Engineer: The target is an archaeal DNA-binding protein: MRSLVARDIKQRSVIIDTNALMIPCQFGVDVFSELKEMGYNKFLVPEEVVKELNKLYVHAKGKDKTAASIALSLLDRCDIVEAEGNPDDVIIKIAEERGAAVVTNDIELKRRLKEKKITTVYLRQKKRLIVG

The starting antibody Fv, numbered sequentially along each chain, is: VH: EVQLVESGGGLVQPGGSLRLSCAASGFTFSDYAMNWVRQAPGKGLEWVGQIQSKALLSTTHYAESVKGRFTISRDDSKNSLYLQMNSLKTEDTAVYYCARIDRFEFSLDYWGQGTTVTVSS VL: DIVMTQTPLSLSVTPGQPASISCKSSQSLSSPVLLSFLNWVLQKPGQSPQRLIYEVSKRASGVPDRFSGSGSGTDFTLKISRVEAEDVGVYYCMQTMLIHTFGQGTKLEIK

Backbone model:
């Protein structure tokens, strides 16, 4: 029953973390456009990512500061989700609660997500996003 | 309609303090980052600082010329933006504008009428 | 900090003639997510600043089509195809990529 409802009318949510928000500047990949073409229409960001990006912006120099600034601008396109605890545990919890996919290239996080049958999206060959 | 109205300007001596307010209406204030921009007499526009939206934790950023002396805050329940100015210098003399950033166009889309601060002995 | 440099700083133009203002940034303002962080602001005499152009070339609501913006990377241009008396004021370019800086302004006057 849930798969039929998800297939018919569901918002398709995806969780984006600090690393994923930095992909556009690091590799020239428009992550949001690619996610939209995969059918994702709601972008979830844990609150700790906002804190991390602000710290990076304050302390970074040169290209890293610019990348952090652009990532912060992209957050206006996202829904910020309250989060406490270990970042990976928080991501998994949000993904389970919201039925969301996760953007990550972190090998250990991908393994944990697959164990829980959570869809992953990752950057292949620094060129495009692939559903895992 | 979007409106931004600054107040609190006046004459103050060097070393003094002054608090500016900006009353916002016509939009969901807590959803927007808000900016202070100033213009010294006969000079161009100078960005002073920004406070981010509630969702982005109302984080503040400042121009180097005012860091440590100026504090931006917001009260989303009152739709109000504030600029606390301490240790004022004669070079802080300017018209102070509040301005809203457009969330998707990354530009200052609405500006207030400004309030004048004069710092002189 | 991203430095924004405008040229010229002053223009005197005969009505009906074109005008062109250059803005150069110390860093590229282009982004892979199709965001362009270059804006133009107009301050008419005795008025508050107002948005003129955003995203390099997009006109704000109510801005006549005789205004056009172009450029990419570090080099940007505002053009007015036929200057009218109401166009007098000071034009500023502005970047919003790395918390915000303005150019020095270009004062446009009618001859």
């Amino acid at each position: 029953m849930r798969s039929l409802v998800a297939r018919d009318i569901k918002q398709r949510s995806v969780i984006i973390d600090t690393n994923a928000l930095m992909i556009p500047c690091q590799f020239g990949v428009d992550v949001f456009s690619e996610l939209k073409e995969m059918g994702y229409n709601k972008f979830l960001v844990p609150e700790e990512v906002v804190k991390e990006l602000n710290k990076l912006y304050v302390h970074a120099k040169g290209k890293d500061k610019t990348a952090a600034s652009i990532a912060l601008s992209l957050l206006d396109r996202c829904d910020i989700v309250e989060a406490e605890g270990n970042p990976d545990d928080v991501i998994i919890k949000i993904a389970e609660e919201r039925g969301a996919a996760v953007v990550t290239n972190d090998i250990e996080l991908k393994r944990r997500l697959k164990e829980k049958k959570i869809t992953t999206v990752y950057l292949r060959q620094k060129k495009r996003l692939i559903v895992g | 309609e979007v409106q931004l109205v600054e107040s609190g300007g006046g004459l103050v001596q060097p070393g003094g303090s002054l608090r500016l307010s900006c009353a916002a209406s016509g939009f969901t204030f807590s959803d927007y980052a808000m900016n202070w921009v100033r213009q010294a007499p006969g000079k161009g526009l100078e960005w002073v600082g920004q406070i981010q939206s509630k969702a982005l934790l109302s984080t503040t950023h400042y121009a180097e010329s005012v860091k440590g002396r100026f504090t931006i805050s917001r009260d989303d329940s009152k739709n109000s933006l504030y600029l606390q100015m301490n240790s004022l210098k004669t070079e802080d003399t300017a018209v102070y504008y509040c301005a809203r950033i457009d969330r998707f166009e990354f530009s200052l889309d609405y500006w207030g009428q400004g309030t004048t601060v004069t710092v002189s002995s | 900090d991203i430095v924004m440099t405008q040229t010229p700083l002053s223009l005197s133009v005969t009505p009906g003639q074109p005008a062109s203002i250059s803005c150069k940034s110390s860093q590229s303002l282009s982004s892979p997510v199709l965001l362009s962080f270059l804006n133009w602001v107009l301050q008419k005499p005795g008025q508050s600043p107002q948005r003129l152009i955003y995203e390099v070339s997009k006109r704000a609501s109510g801005v006549p089509d005789r205004f056009s913006g172009s450029g990419s990377g570090t080099d940007f241009t505002l053009k007015i195809s036929r200057v009218e008396a109401e166009d007098v004021g000071v034009y500023y370019c502005m970047q919003t990529m790395l918390i915000h800086t303005f150019g020095q302004g270009t004062k446009l006057e009618i001859k």

Analyst: All structures and outcomes here are computed predictions, not laboratory measurements.

Engineer: Heavy Q52 grazes target N54 and L72. What does Q52R do?

Analyst: Predicted binding is essentially unchanged, so the start remains the incumbent. Arginine rests against target L72, but losses elsewhere, including heavy T59's hydrogen bond to target N54, may offset that.

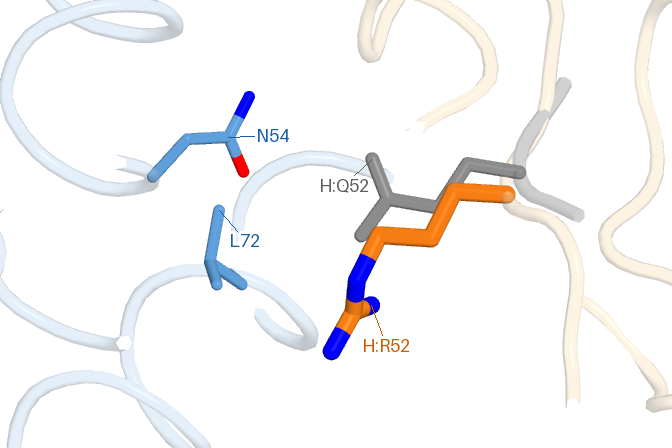
Heavy Q52R near target N54 and L72, with the old side chain gray, the new one orange and target residues blue. In every panel, a dashed line is a polar contact in that particular model; the description keeps to bonds found in a majority of the models.

Engineer: And heavy L56M with light I99K? The leucine contacts target V50, L75 and I80, the isoleucine target Y57.

Analyst: The pair is predicted to diminish binding sharply. The mutant cannot be placed reliably on the target, so contacts cannot explain the loss.

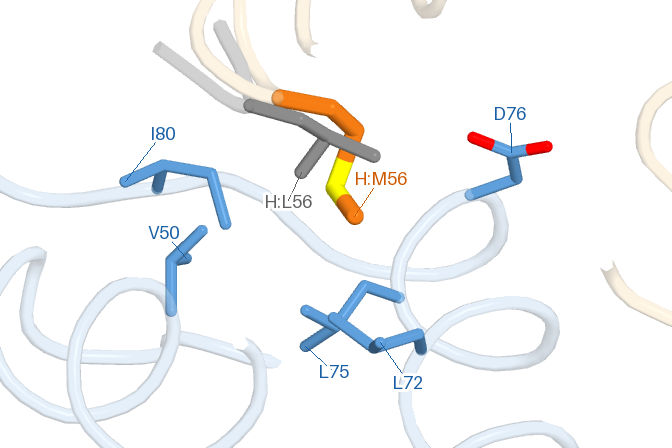
Heavy L56M with target V50, L75 and I80.

Engineer: What about heavy T59Y/F104Q? T59 hydrogen-bonds to target N54, and F104 lies against target R77.

Analyst: This mutant is predicted to boost binding greatly and becomes the incumbent. Tyrosine leans on target N54, glutamine skims target D76 and R77, and heavy R103 gains a hydrogen bond to D76's backbone. Neither change can be credited alone.

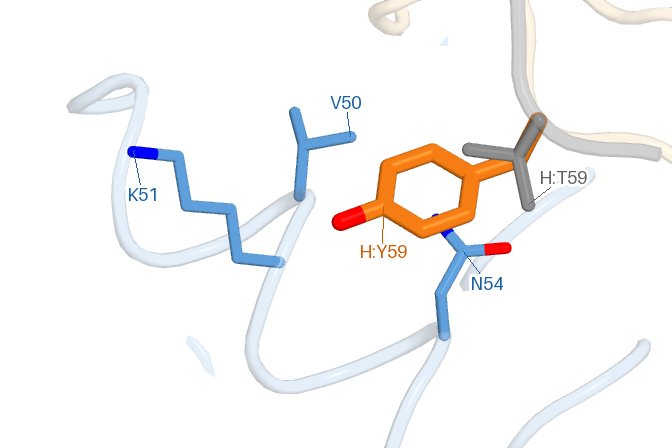
Heavy T59Y beside target V50, K51 and N54.

Engineer: Heavy L57 touches target E47, V50 and K51. How does L57G fare?

Analyst: It is predicted to diminish binding. Glycine makes no lasting contact, probably because covering the valine and the charged residues' hydrocarbon stems takes a side chain.

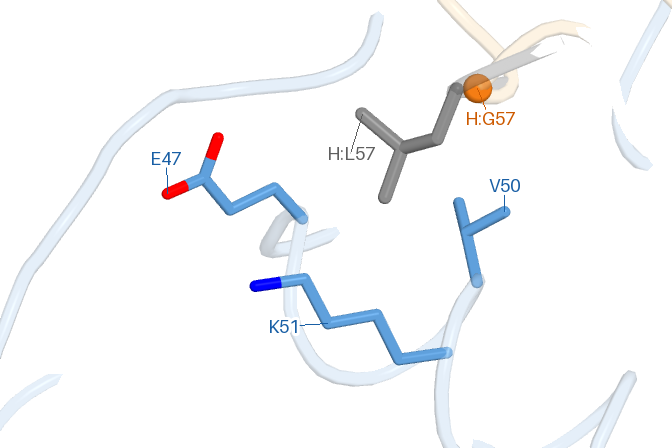
Heavy L57G with target E47, V50 and K51.

Engineer: And heavy L56F, where leucine meets target V50, L75 and I80?

Analyst: Predicted binding diminishes. The ring trades target V50 for D76, and heavy R103 loses its bond to that aspartate's backbone. Phenylalanine may be too bulky for this hydrophobic patch.

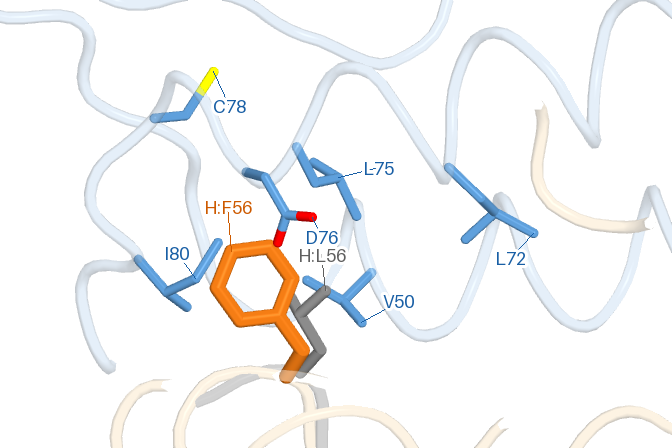
Heavy L56F among target V50, L75, D76 and I80.

Engineer: Light M97 contacts target T66 and I70, and its backbone hydrogen-bonds to target S69. What about M97I?

Analyst: That change is predicted to boost binding and is carried forward. Isoleucine sits against target S69 and I70. Some contacts elsewhere disappear, but heavy Y59 reaches target V50, heavy R103 bonds to target C78's backbone, and heavy Q104's backbone bonds to target R77. The shorter, branched side chain may let the heavy loops settle better.

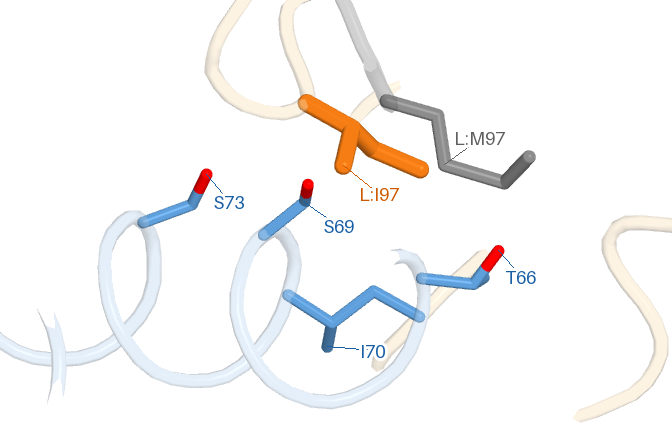
Light M97I near target T66, S69 and I70.

Engineer: Suppose heavy R103Y accompanies light L98M. The arginine bonds to the backbone of target D76 and C78. The leucine contacts target Y57, S69 and L72, and its backbone bonds to target S73.

Analyst: Together they are predicted to diminish binding severely. Methionine preserves leucine's contacts, while tyrosine touches target D76 without arginine's hydrogen bonds. Heavy Q104 also releases target R77. Suspicion falls on R103Y, though this pair cannot isolate it.

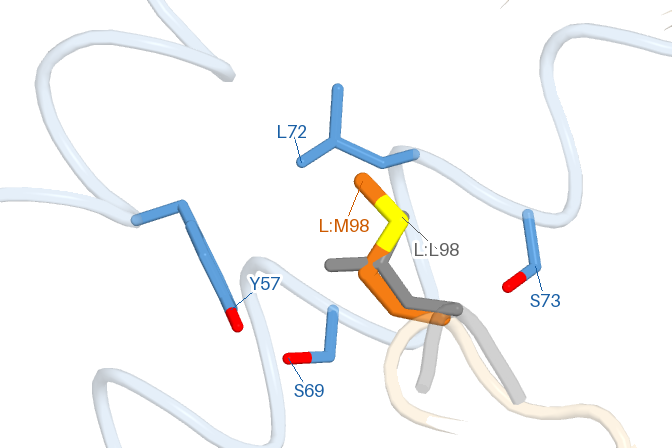
Light L98M with target Y57, S69, L72 and S73.

Engineer: And light L34M/L98S? L34 rests on target I70, and L98 has the contacts just described.

Analyst: Modelled binding diminishes steeply. Methionine only brushes target I70, serine scarcely reaches target T66 and S69, and heavy-chain bonds to target C78 and R77 vanish. Lost hydrophobic packing is a plausible cause, with each change's share unknown.

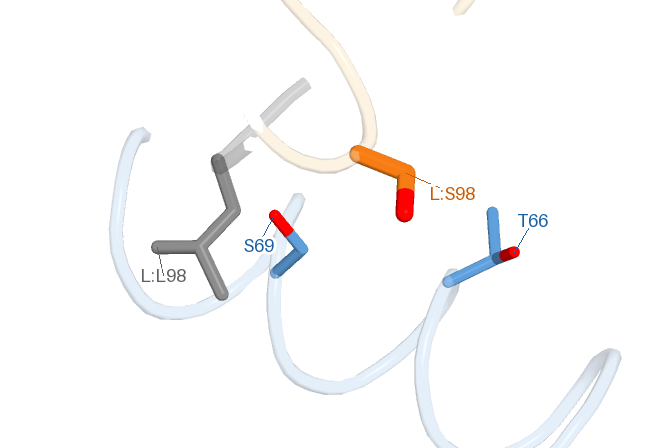
Light L98S near target T66 and S69, with the old binder overlaid on the new pose.

Engineer: What does heavy L56Y do in leucine's place against target V50, L75 and I80?

Analyst: It is predicted to diminish binding, despite new hydrogen bonds to the backbone of target L75 and C78. Like phenylalanine, tyrosine gives up target V50 and disturbs other contacts, suggesting that aromatic rings fit poorly here.

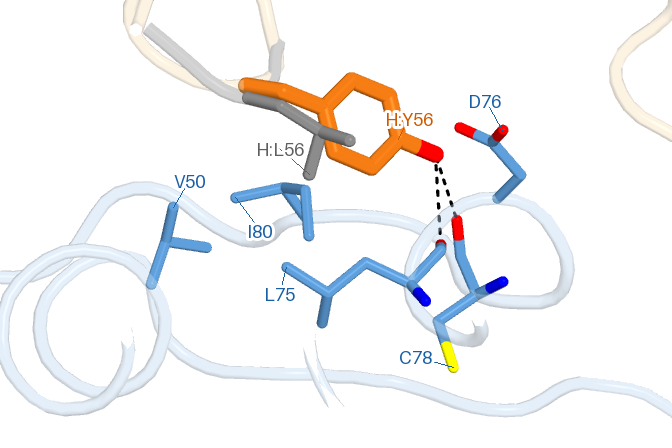
Heavy L56Y among target V50, L75, C78 and I80.

Engineer: And heavy R103Y alone, replacing the arginine bonded to target D76 and C78?

Analyst: By itself it is predicted to diminish binding sharply. Tyrosine stays against target D76, but arginine's bonds disappear, as does heavy Q104's bond to target R77. Arginine's guanidinium group probably anchors the loop by donating hydrogen bonds to backbone carbonyls.

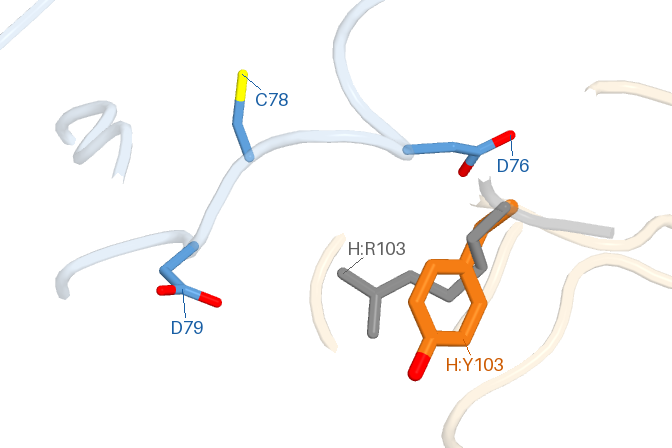
Heavy R103Y beside target D76, C78 and D79.

Engineer: Light P32 only brushes target D30. What comes of P32S?

Analyst: Predicted binding holds level, and the incumbent stays. Serine hydrogen-bonds to target D30, perhaps gaining little over bonding with water.

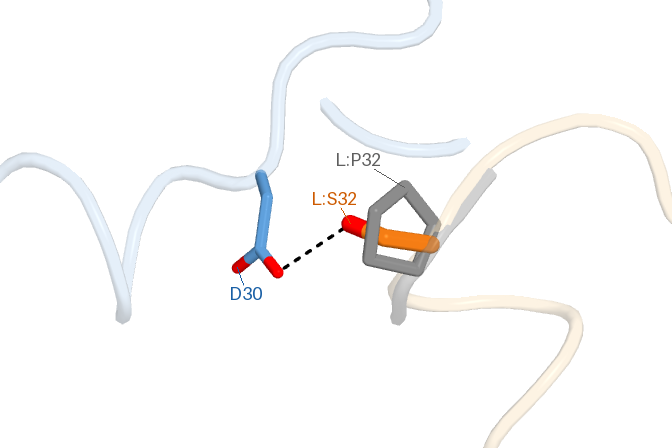
Light P32S next to target D30.

Engineer: Heavy Q52 still grazes target N54 and L72. What does Q52R do in this incumbent?

Analyst: Here it is predicted to boost binding, and it is kept. Arginine now hydrogen-bonds to target L72's backbone and forms a salt bridge with target D76. Neither appears when the starting design takes this change, so the intervening changes may position it better.

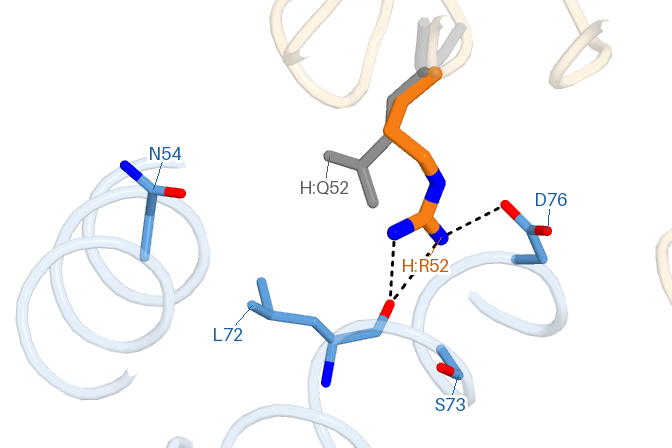
Heavy Q52R with target N54, L72 and D76.

Engineer: And light P32R, given proline's faint contact with target D30?

Analyst: No real shift in binding is predicted, so proline stays. Arginine hardly engages the aspartate despite their opposite charges, suggesting that this position contributes little.

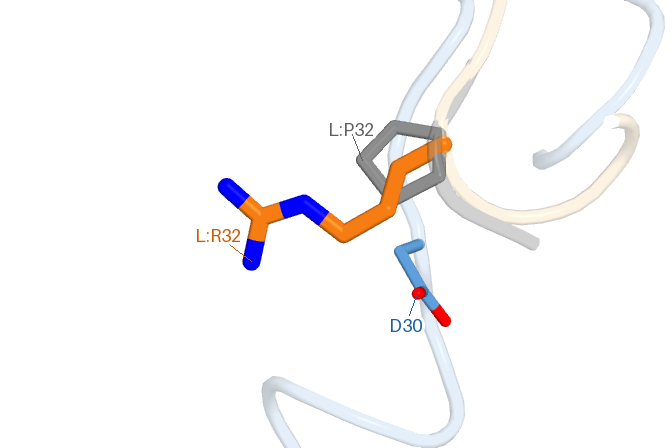
Light P32R next to target D30.

Engineer: Light T96 just reaches target S73. How about T96Y?

Analyst: The mutant is predicted to diminish binding. Tyrosine hydrogen-bonds to target D76, but light S36 loses its bond to target R77. Accommodating the ring may cost more than the new bond returns.

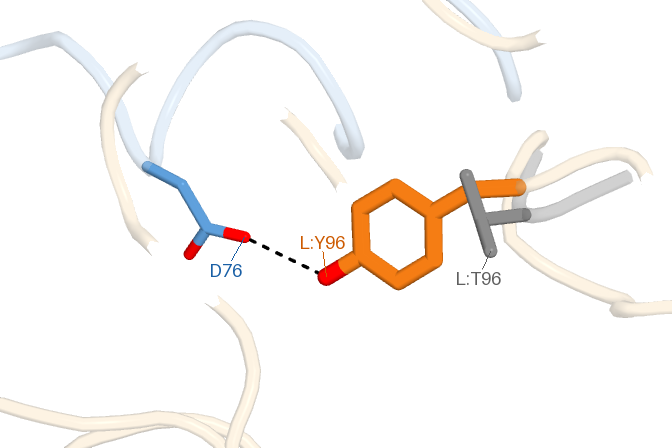
Light T96Y beside target D76.

Engineer: Consider heavy R52M/S53R. R52 bonds to target L72 and D76, while S53 has no stable target partner.

Analyst: Computed binding is comparable, leaving the incumbent in place. Methionine rests on target L72, while the new arginine takes over the salt bridge to target D76 and bonds to the backbone of target L75 and C78. Either position may be able to supply the charge.

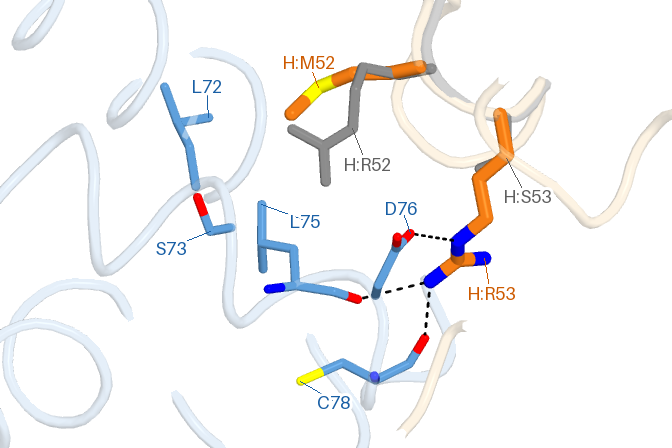
Heavy R52M/S53R with target L72, L75, D76 and C78.

Engineer: What about heavy Y59T/F106N? Y59 lies against target V50 and N54, and F106 against target L74 and R77.

Analyst: The pair leaves predicted binding much as it is and is not kept. Threonine retains only a faint touch on target N54, while asparagine hydrogen-bonds to target R77 and target S73's backbone. Those bonds may balance lost packing, but the separate effects are unknown.

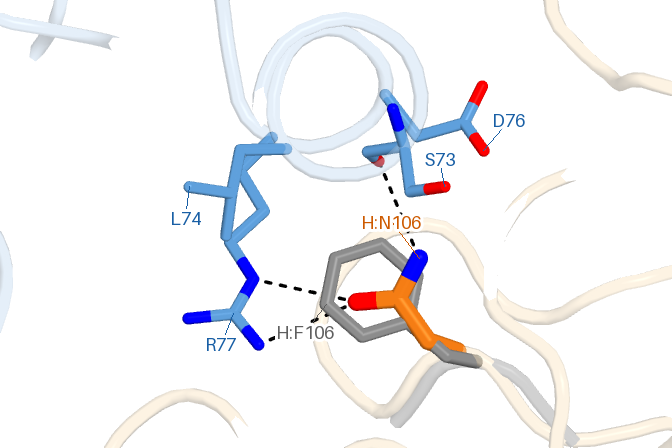
Heavy F106N near target S73, L74 and R77.

Engineer: And heavy Y59F, at that same contact with target V50 and N54?

Analyst: Binding is predicted to stay steady, so tyrosine remains. Phenylalanine keeps the same partners, implying that the hydroxyl is dispensable.

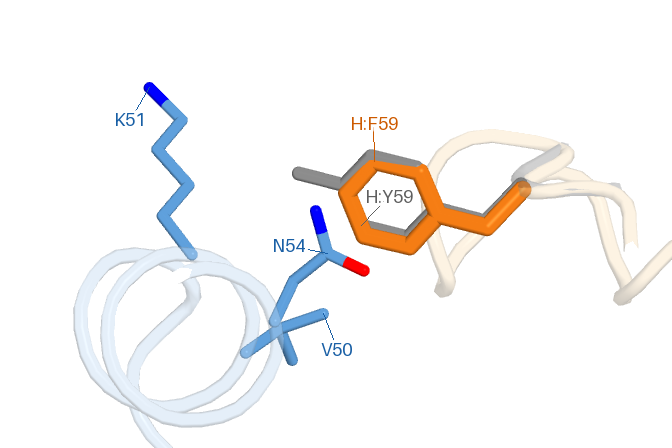
Heavy Y59F beside target V50, K51 and N54.

Engineer: Which design ranks highest overall?

Analyst: The mutant with heavy Q52R/T59Y/F104Q and light M97I. Its interface is confidently modelled, and these changes together are predicted to boost binding greatly over the start. Its sequence is: VH: EVQLVESGGGLVQPGGSLRLSCAASGFTFSDYAMNWVRQAPGKGLEWVGQIRSKALLSYTHYAESVKGRFTISRDDSKNSLYLQMNSLKTEDTAVYYCARIDRQEFSLDYWGQGTTVTVSS VL: DIVMTQTPLSLSVTPGQPASISCKSSQSLSSPVLLSFLNWVLQKPGQSPQRLIYEVSKRASGVPDRFSGSGSGTDFTLKISRVEAEDVGVYYCMQTILIHTFGQGTKLEIK

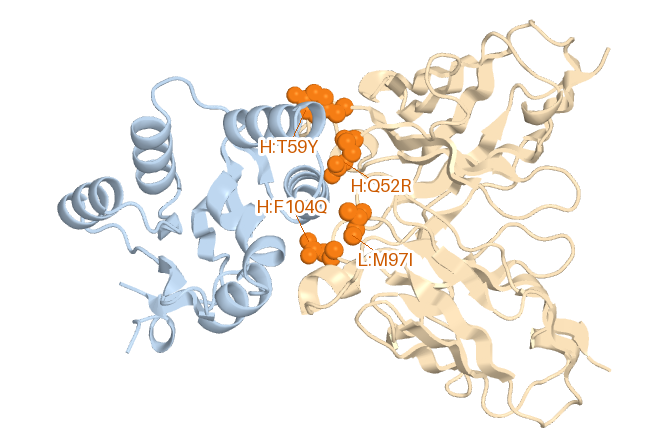
The final complex, with the target pale blue, the binder pale orange and side chains differing from the start as orange spheres.

Engineer: What does this target want from a binder?

Analyst: The predictions favor arginines around target D76, flanked by aliphatic packing. Heavy R103 bonds to the backbone there and forms a salt bridge with target D79. Heavy R52 pairs with target D76, although its benefit depends on the surrounding sequence, and heavy R53 alongside M52 does about as well.

For packing, they favor leucines at heavy 56 and 57, together covering target V50, L75 and I80, and isoleucine at light 97 against target S69 and I70. Light L34 and L98 look worth retaining, though neither is changed alone. Heavy 59 accepts tyrosine or phenylalanine, and light 32 tolerates proline, serine or arginine.

They disfavor aromatic rings at heavy 56, glycine at heavy 57, and tyrosine at heavy 103 or light 96. An added hydrogen bond does not ensure better predicted binding, especially when existing contacts are lost with it.